The target is a DUF982 domain-containing protein from Brucellaceae.

Target sequence: MNSAGLLRLEDSSMAWGKPVDVQLYGTGKYLIVTTTERAAESLLYEWPENSRGQEYQGALQACLADLEGLPNTARSSFIKAAKASCLTIRKSLQ

Starting antibody Fv: VH: QVQLVQSGAEVKKPGSSVKVSCKASGGNFSDYPIHWVRQAPGQGLEWMGIIIVVLDTAYYNQRFKGRVTITADESTSTAYMELSSLRSEDTAVYYCARPEKSFLRDEDKAVWGQGTLVTVSS VL: DIVMTQTPLSLSVTPGQPASISCRSSQSLLDIGGKTNLHWYLQKPGQSPQLLIYEVSNRASGVPDRFSGSGSGTDFTLKISRVEAEDVGVYYCMQLSIISMTFGQGTKLEIK

In silico complex, binder last:
């Protein structure tokens, strides 16, 4: 919720219309990311240690902005971070 | 293996401030958030706030009405919690903690500091 | 703000007997992605809290299978099928969000 009292529903999204399927480790298992909350959790707690540079920080900031109801690029920033981390992304099965 | 070691016990007067430190060793300090939780004698656990170290961004439990400030110093791998305008009901053991997310990997177990007793008395 | 309410607040159990602890949240803990962020911690005397059950029903590593968790939405239960002397301590349900934690009041388990 914006502290200025305006609700910006079209700029805030916890649920992603298209999931992002990402392989965090070379195990063949895919994490299916359907919400900003799940994305933020993966960035904070599950992301590979050697892959936490500028794109990672941008994605985490965008996800936190989304959770606060602020304008953001959470999904696209998450994809950018995954690519910068050389993680495999597949097309969603949805 | 990550460990969190906290500063020692303190005795404070009402109206003063206390700053508790939480030094991390092992692992990468910026890779995970640090929470602060307190426990008054004979009482339950109360969440105070979090620092997201990599972003240098803190979020607080509003019940403390802006009396709490949480910071981190990456150069020393140390998080800090400062509680101001101390009252007798602030007497508690203060913990720092990294929460566990273990559904993918076992090595990401929760880590808690040993606790810091802060006594507020006249 | 989510409020977590535990019952009972105190429990005295004969060794070998079962125990059951309830936790109720003021709002559903099921997130949009279908995950329920409800966890159980045990704080043994003189120790820091330690994770017992995560995401309602999953035992943390090293936790005996006599511990089980169940529930959904707003109502959750921790069960111990056979209480042992080492199980004494205070049990907390806890909601973990990305940026916060919320604990129940705790349930003290004692051996009688």
């Amino acid at each position: 919720m914006n502290s200025a009292g305006l609700l910006r529903l079209e700029d805030s999204s916890m649920a992603w219309g298209k999931p992002v399927d990402v392989q965090l480790y070379g195990t063949g298992k895919y994490l299916i990311v359907t919400t900003t909350e799940r994305a933020a959790e993966s960035l904070l707690y599950e992301w590979p240690e050697n892959s936490r540079g500028q794109e990672y920080q941008g994605a985490l900031q965008a996800c936190l902005a989304d959770l606060e109801g602020l304008p953001n690029t959470a999904r696209s920033s998450f994809i950018k971070a995954a690519k910068a981390s050389c993680l495999t992304i597949r097309k969603s099965l949805q | 293996q990550v460990q969190l070691v906290q500063s020692g016990a303190e005795v404070k007067k009402p109206g003063s401030s206390v700053k508790v430190s939480c030094k991390a060793s092992g692992g990468n300090f910026s890779d995970y958030p640090i929470h602060w939780v307190r426990q008054a004698p004979g009482q339950g656990l109360e969440w105070m706030g979090i620092i997201i170290v990599v972003l240098d961004t803190a979020y607080y439990n509003q019940r403390f009405k802006g009396r709490v400030t949480i910071t981190a110093d990456e150069s020393t791998s140390t998080a800090y919690m400062e509680l101001s305008s101390l009252r007798s009901e602030d007497t508690a053991v203060y913990y720092c903690a990294r929460p566990e997310k273990s559904f993918l990997r076992d090595e990401d177990k929760a880590v808690w500091g040993q606790g810091t007793l802060v006594t507020v008395s006249s | 703000d989510i409020v977590m309410t535990q019952t009972p607040l105190s429990l005295s159990v004969t060794p070998g007997q079962p125990a059951s602890i309830s936790c109720r949240s003021s709002q559903s803990l099921l997130d949009i992605g279908g995950k329920t962020n409800l966890h159980w911690y045990l704080q043994k005397p003189g120790q820091s809290p330690q994770l017992l059950i995560y995401e309602v029903s999953n035992r943390a590593s090293g936790v005996p299978d006599r511990f089980s968790g169940s529930g959904s939405g707003t109502d959750f239960t921790l069960k111990i099928s056979r209480v042992e002397a080492e199980d004494v301590g205070v049990y907390y349900c806890m909601q973990l969000s990305i940026i916060s934690m919320t604990f129940g009041q705790g349930t003290k388990l004692e051996i009688k």

All structures and all changes in binding described here are computed predictions, unconfirmed by measurement.

Step 1 is H:Asp31Glu/H:Lys101Tyr/H:Phe103Arg/L:Ile98Trp (H: and L: mark the sequentially numbered heavy and light chains; target residues have no prefix). H:Asp31 contacts Arg52 near Glu49, H:Lys101 rests on Tyr45, H:Phe103 is unengaged, and L:Ile98 meets Glu37, Ala40 and Glu41. The variant is predicted to bind about as well as the start, which remains the working design. The tryptophan reaches Leu44, Leu64 and Leu67, but H:Tyr101 only grazes Tyr45 and H:Glu31 still faces a like charge. Gains and losses may cancel.

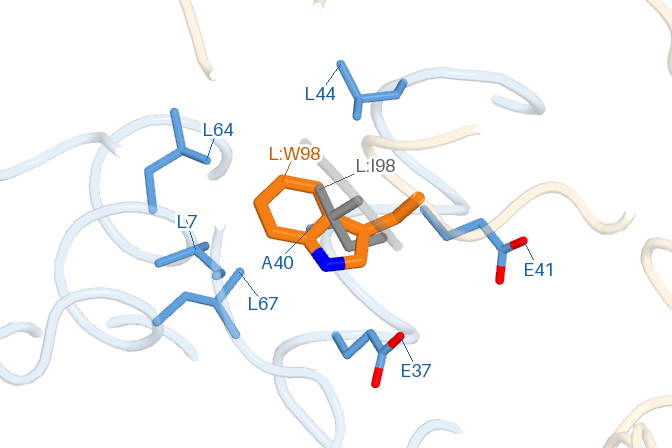
L:Ile98Trp, old side chain gray and new orange, with target residues including Glu37, Leu44 and Leu64 in blue. Here and below, any dashes link polar atoms that lie close in one sampled model; the description keeps to bonds found in a majority of the models.

Step 2 is H:Leu55His/L:Gly33Leu/L:Lys35Arg. H:Leu55 lies against Gln57, Leu60 and Gln61, L:Gly33 brushes Thr34, and L:Lys35 forms a salt bridge with Glu41. Predicted verdict: a large loss. The variant cannot be placed reliably on the target, so contacts offer no explanation.

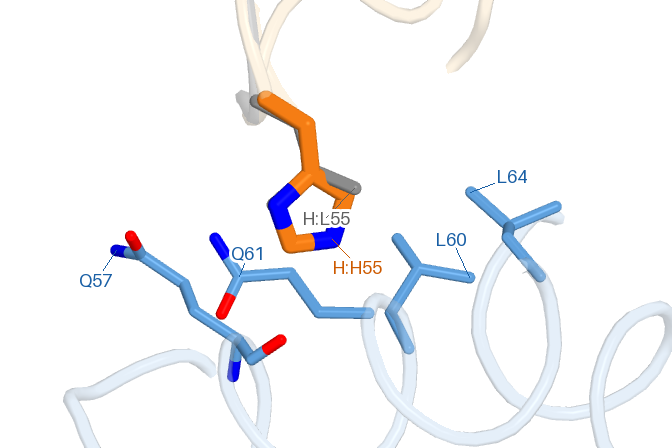
H:Leu55His, laid onto the earlier design's pose, with Gln57, Leu60 and Gln61.

Step 3 is H:Val54Ile/H:Asp108Asn/L:Ser97Arg. Of the old residues, only H:Val54 in CDR-H2 holds a contact, with Gln57. The modelled interface is plausibly more stable, and this becomes the working design. H:Ile54 adds Arg52 and Tyr56, while L:Arg97 in CDR-L3 pairs with Glu37 and hydrogen-bonds to the Leu9 backbone. H:Asn108 stays unengaged. Fuller packing and the new charge pair could both contribute.

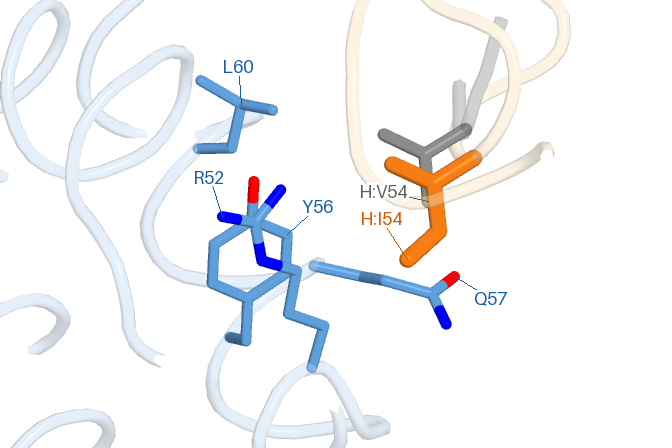
H:Val54Ile with Arg52, Tyr56 and Gln57.

Step 4 is H:Ile52Leu/H:Arg105Leu/L:Ile99Phe. H:Ile52 touches Leu44, H:Arg105 touches Tyr25, and L:Ile99 sits against Ala4 and Leu7. The set is notable for sharply impairing predicted binding. H:Leu52 and L:Phe99 both contact Leu44 and Leu64, while H:Leu105 leaves Tyr25 and H:Pro99 leaves Tyr45. Crowding at the target's leucines may disturb packing nearby.

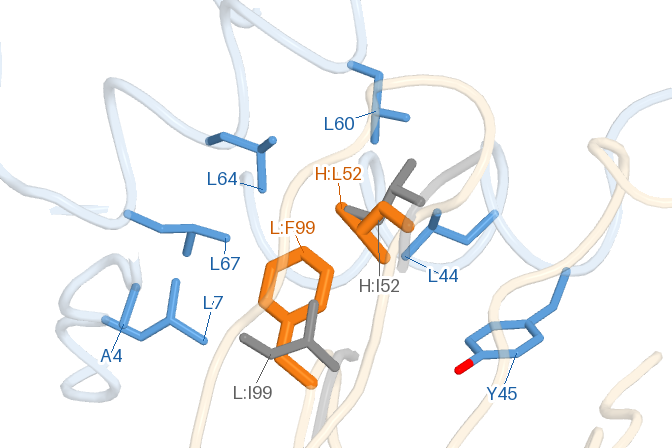
L:Ile99Phe/H:Ile52Leu with Leu7, Leu44, Tyr45 and Leu64.

Step 5 is H:Leu55Met/L:Lys35Thr. H:Leu55 covers Gln57, Leu60 and Gln61, and L:Lys35 pairs with Glu41 close to Arg38. Predicted binding: reduced, tentatively. Methionine keeps the same partners, but threonine gives up the salt bridge, and the H:Pro99 contact with Tyr45 disappears. Losing a positive charge beside an acidic helix may be the cost, although H:Lys101 takes over Glu41.

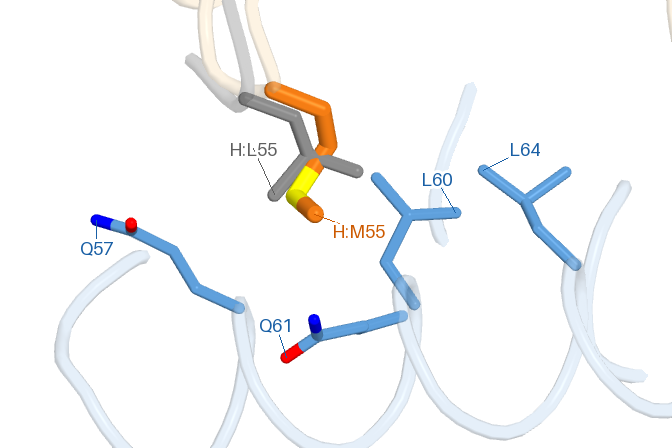
H:Leu55Met with Gln57, Leu60 and Gln61.

Step 6 is L:Ile32Ser/L:Ile98Phe/L:Ile99Tyr. L:Ile32 touches Thr35; L:Ile98 meets Leu9, Glu37, Ala40 and Tyr45; L:Ile99 meets Ala4 and Leu7. The variant is modelled as a compromised binder. L:Ser32 bonds to the backbone of target Ile32, L:Phe98 reaches Leu44, Leu64 and Leu67, and L:Tyr99 moves to Leu6 and Leu9. The Fv repositions and H:Tyr60 loses its backbone bonds to Asn2 and Ala4, perhaps to accommodate the adjacent rings.

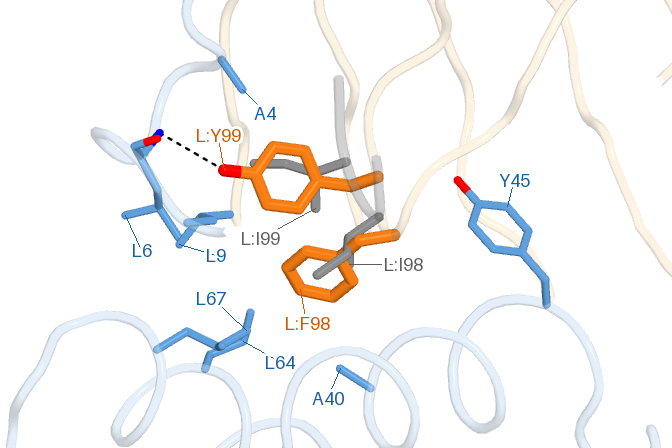
L:Ile98Phe/L:Ile99Tyr with Leu6, Leu9, Ala40 and Leu64.

Step 7 is H:Leu55Glu/H:Tyr59Arg/L:Arg97His/L:Ile99Ala. The old residues' partners include Leu60, Glu68, Glu37 and Leu7, respectively. Computed verdict: a large loss. H:Glu55 hydrogen-bonds to Gln61 and H:Arg59 pairs with Glu68, but L:His97 keeps only a hydrogen bond to Glu37 and L:Ala99 falls out of contact. Lost packing, a lost salt bridge and a carboxylate against Leu60 are all plausible costs.

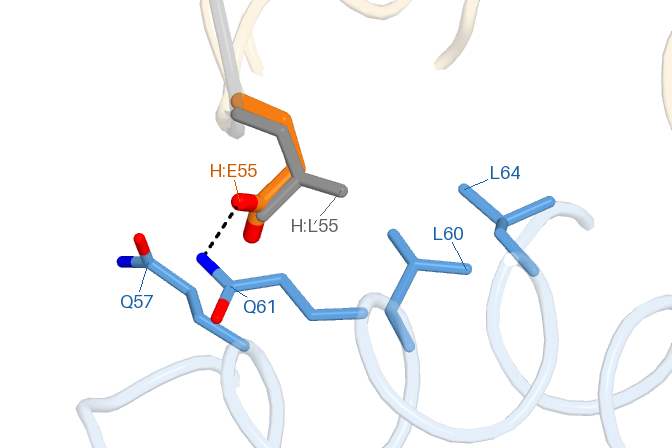
H:Leu55Glu with Gln57, Leu60 and Gln61.

Step 8 is H:Pro33Met/H:Tyr59Arg. H:Pro33 rests on Leu44 and Tyr45, while H:Tyr59 touches Asn2 and Leu7 and hydrogen-bonds to Glu68. The modelled interface is plausibly as stable as before, so neither mutation is kept. With the Fv reseated, methionine retains proline's partners and arginine trades packing for a Glu68 salt bridge. Arginine seems tolerable here, which points to the other mutations in step 7.

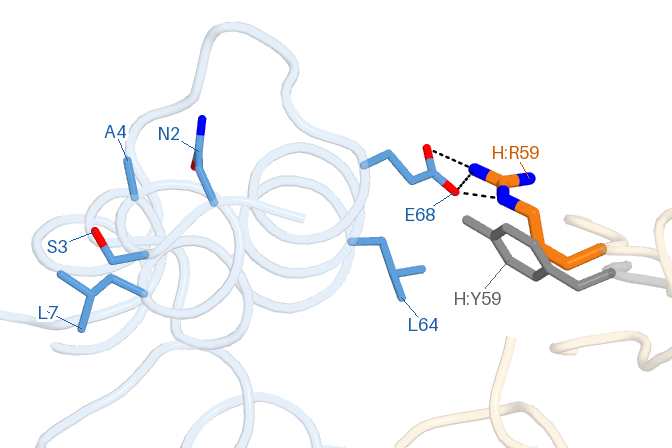
H:Tyr59Arg with Asn2, Leu7 and Glu68.

Step 9 is H:Asn108Phe/L:Ile98Pro. H:Asn108 has no lasting partner; L:Ile98 contacts Leu9, Glu37, Ala40 and Tyr45. The pair is notable for improving predicted binding, and it enters the working design. Proline keeps Glu37 and Ala40, and in the adjusted pose H:Tyr59 settles against Leu64 and Glu68 while H:Lys101 pairs with Glu41. Proline may stiffen CDR-L3 favorably, though H:Phe108, still out of contact, could act indirectly.

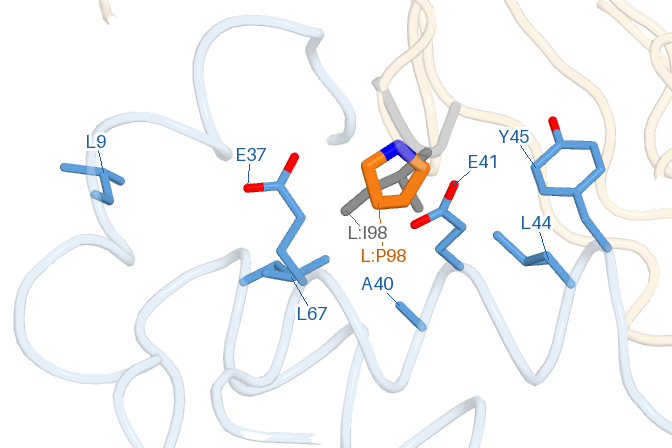
L:Ile98Pro with Leu9, Glu37, Ala40 and Tyr45.

Step 10 is H:Asp106Gly/L:Met101Ser. H:Asp106 forms a salt bridge with Lys29, and L:Met101 is unengaged. Predicted binding: unchanged, tentatively, and the working design stands. Neither new residue holds the target. H:Lys101 switches from Glu41 to Glu46, and H:Phe103 gains Trp47 and Pro48. The Lys29 bridge appears dispensable, perhaps because CDR-H3 finds other partners.

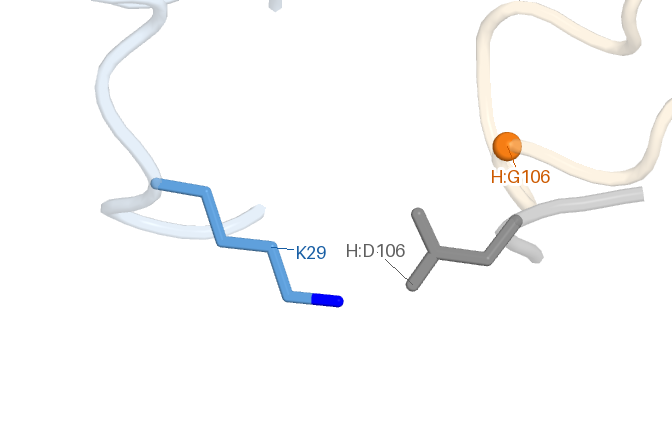
H:Asp106Gly with Lys29.

Step 11 is H:Ser30Arg/H:Phe103Tyr. H:Ser30 grazes Arg52, while H:Phe103 lies among Leu24, Tyr25, Lys29, Leu31 and Glu46. The variant is predicted to match the working design and is set aside. H:Arg30 only brushes Gln57. Tyrosine keeps Leu24 and Tyr25, adds Pro48 and bonds to the Leu24 backbone, which may offset the lost Lys29 interactions.

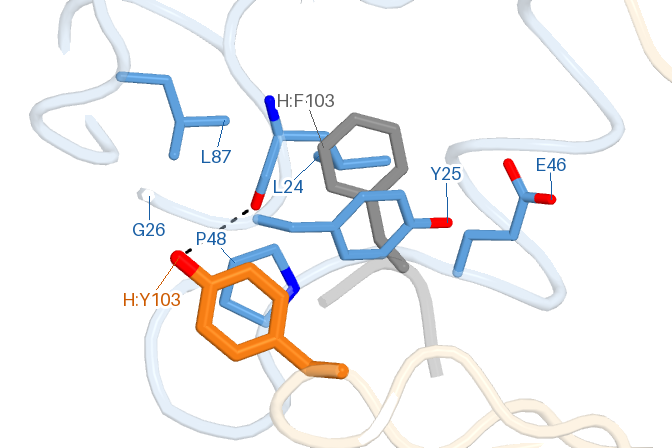
H:Phe103Tyr, the old binder laid onto the new pose, with Leu24, Tyr25 and Pro48.

Step 12 is H:Phe103Tyr/H:Leu104Gly/L:Arg97Lys. H:Phe103 occupies the patch around Leu24, H:Leu104 touches Tyr25 and Thr27, and L:Arg97 pairs with Glu37. Predicted verdict: neutral, with nothing carried forward. The Fv moves, both CDR-H3 positions disengage, and lysine only skims Glu37. This suggests that the Tyr25 patch adds little, and that a positive charge near Glu37 may serve without a close bridge.

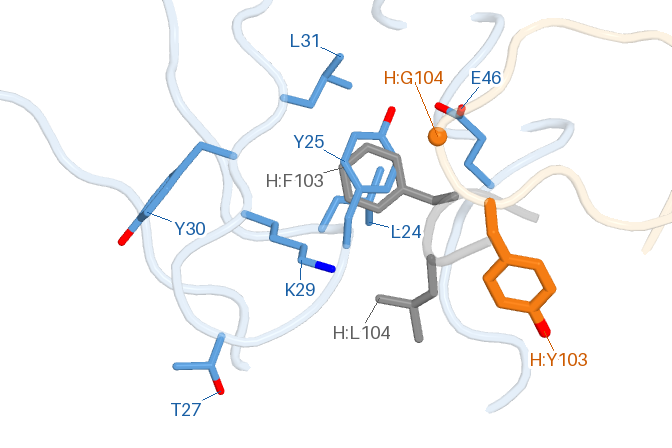
H:Phe103Tyr/H:Leu104Gly with Leu24, Tyr25, Thr27 and Lys29.

Step 13 is H:Pro33Tyr/H:Tyr59Leu/L:Asn37Arg/L:Arg97Met. H:Pro33 meets Leu44 and Tyr45, H:Tyr59 meets Leu64 and Glu68, L:Asn37 hydrogen-bonds to Glu41, and L:Arg97 pairs with Glu37. The modelled interface is plausibly far less stable. H:Tyr33 keeps proline's partners and L:Arg37 bridges to Glu41, but H:Leu59 nearly loses contact, L:Met97 offers Glu37 no charge, and H:His35 loses its Tyr45 bond as the Fv shifts. The missing polar interactions probably outweigh the new bridge.

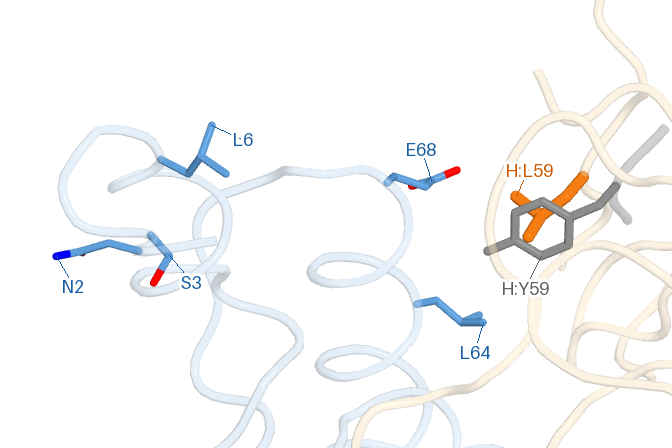
H:Tyr59Leu with Leu64 and Glu68.

Step 14 is H:Ala58Thr/H:Lys101Tyr/L:Arg97Ser/L:Pro98Val. H:Ala58 is unengaged, H:Lys101 and L:Arg97 pair with Glu41 and Glu37, and L:Pro98 rests on Glu37 and Ala40. The set is notable for impairing predicted binding. Valine keeps proline's partners and H:Tyr101 lies against Tyr45 and Glu46, but both salt bridges are gone. Poorer charge complementarity is a likely reason.

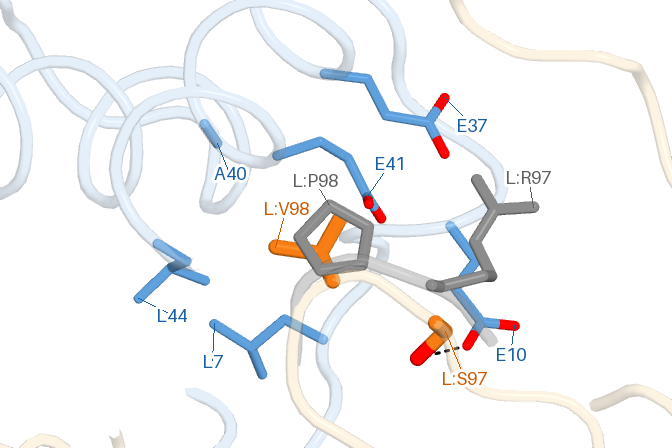
L:Pro98Val/L:Arg97Ser with Glu37, Ala40 and Glu41.

Step 15 is L:Asn37Leu/L:Leu96Tyr/L:Arg97Leu/L:Pro98Val. L:Asn37 bonds to Glu41, L:Leu96 grazes Tyr45, L:Arg97 pairs with Glu37, and L:Pro98 touches Glu37 and Ala40. Predicted binding: reduced, tentatively. L:Leu37 now abuts Glu41, L:Tyr96 gains nothing, L:Leu97 turns to Leu9, and L:Val98 loses Ala40. Leucine side chains cannot hydrogen-bond, so the glutamates are probably less well satisfied.

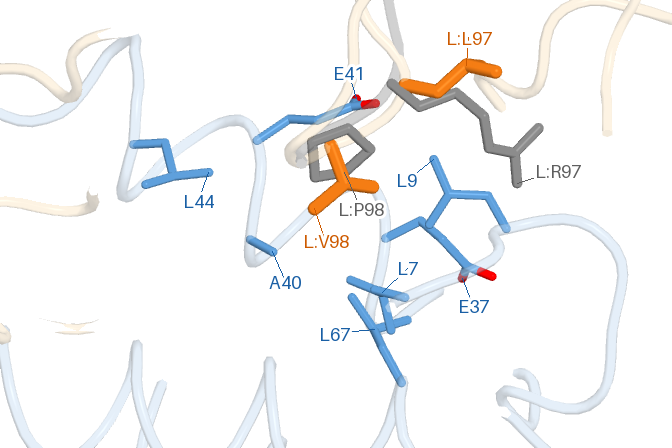
L:Pro98Val/L:Arg97Leu with Leu9, Glu37 and Ala40.

Step 16 is H:Asp31Asn/H:Pro33Val/H:Phe103Tyr/L:Ile32Asp. H:Asp31 bonds to Arg52 beside the like-charged Glu49, H:Pro33 meets Leu44 and Tyr45, H:Phe103 occupies the Leu24 patch, and L:Ile32 touches Thr34. The variant is predicted to be an improved binder and becomes the working design. H:Asn31 bonds to the Glu49 backbone, while L:Asp32 bonds to the side chains and backbone of Thr34 and Thr35 and touches Arg38. H:Val33 keeps Tyr45, and H:Tyr103 keeps Leu24, Tyr25 and Glu46. Relieved repulsion and the new hydrogen bonds are likely contributors, though no mutation is tested alone.

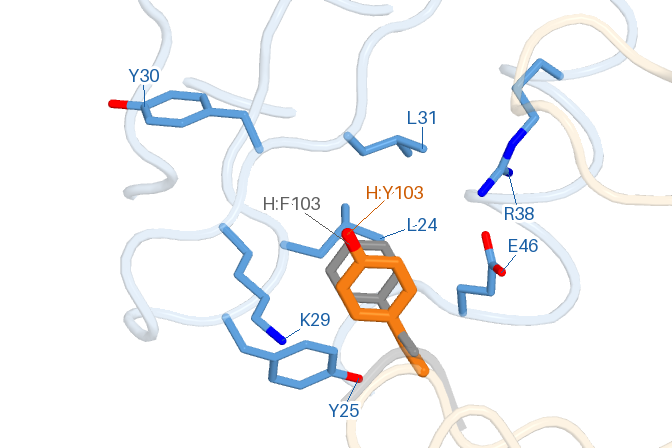
H:Phe103Tyr with Leu24, Tyr25 and Glu46.

The step 16 variant ranks best overall, with predicted binding far better than the start. It carries H:Asp31Asn/H:Pro33Val/H:Val54Ile/H:Phe103Tyr/H:Asp108Phe and L:Ile32Asp/L:Ser97Arg/L:Ile98Pro.

Final sequence: VH: QVQLVQSGAEVKKPGSSVKVSCKASGGNFSNYVIHWVRQAPGQGLEWMGIIIVILDTAYYNQRFKGRVTITADESTSTAYMELSSLRSEDTAVYYCARPEKSYLRDEFKAVWGQGTLVTVSS VL: DIVMTQTPLSLSVTPGQPASISCRSSQSLLDDGGKTNLHWYLQKPGQSPQLLIYEVSNRASGVPDRFSGSGSGTDFTLKISRVEAEDVGVYYCMQLRPISMTFGQGTKLEIK

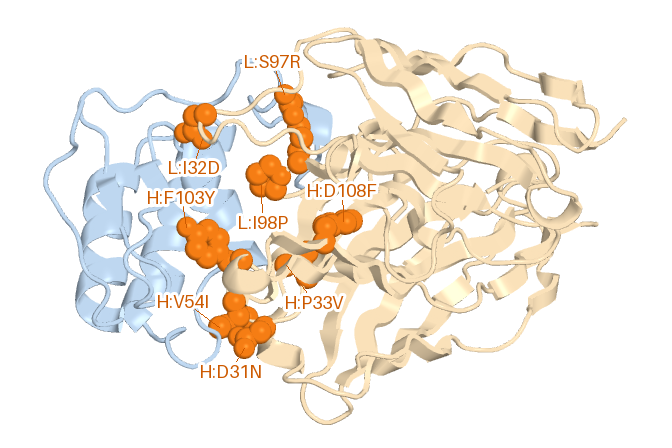
The whole final complex, target pale blue and binder pale orange, with side chains that differ from the start as orange spheres.

Because the mutations come in groups, preferences at single positions are inferences. Along the target's acidic helix, the predictions favor positive or polar partners: L:Arg97 at Glu37, H:Lys101 and L:Asn37 at Glu41, and L:Lys35 at Glu46. They favor medium-sized aliphatic side chains for packing, with H:Ile52 at Leu44, H:Ile54 and H:Leu55 along Tyr56 to Gln61, and L:Ile99 at Leu7, next to a compact L:Pro98. Tyr45 is held by H:Val33, H:His35 and H:Pro99, and Glu68 suits a long hydrogen-bond donor at H:59, either tyrosine or arginine. At the target's loops, the favored design places a neutral amide at H:31 beside Glu49 and an acceptor at L:32 for Thr34 and Thr35, while H:103, H:104 and H:106 tolerate change.

The predictions disfavor variants that remove the positive charge from L:97 or L:35, replace H:Leu55 or L:Asn37, or put an aromatic ring or alanine at L:99. Reaching into Leu44, Leu64 and Leu67 with bulky CDR-L3 side chains adds contacts but brings no predicted gain.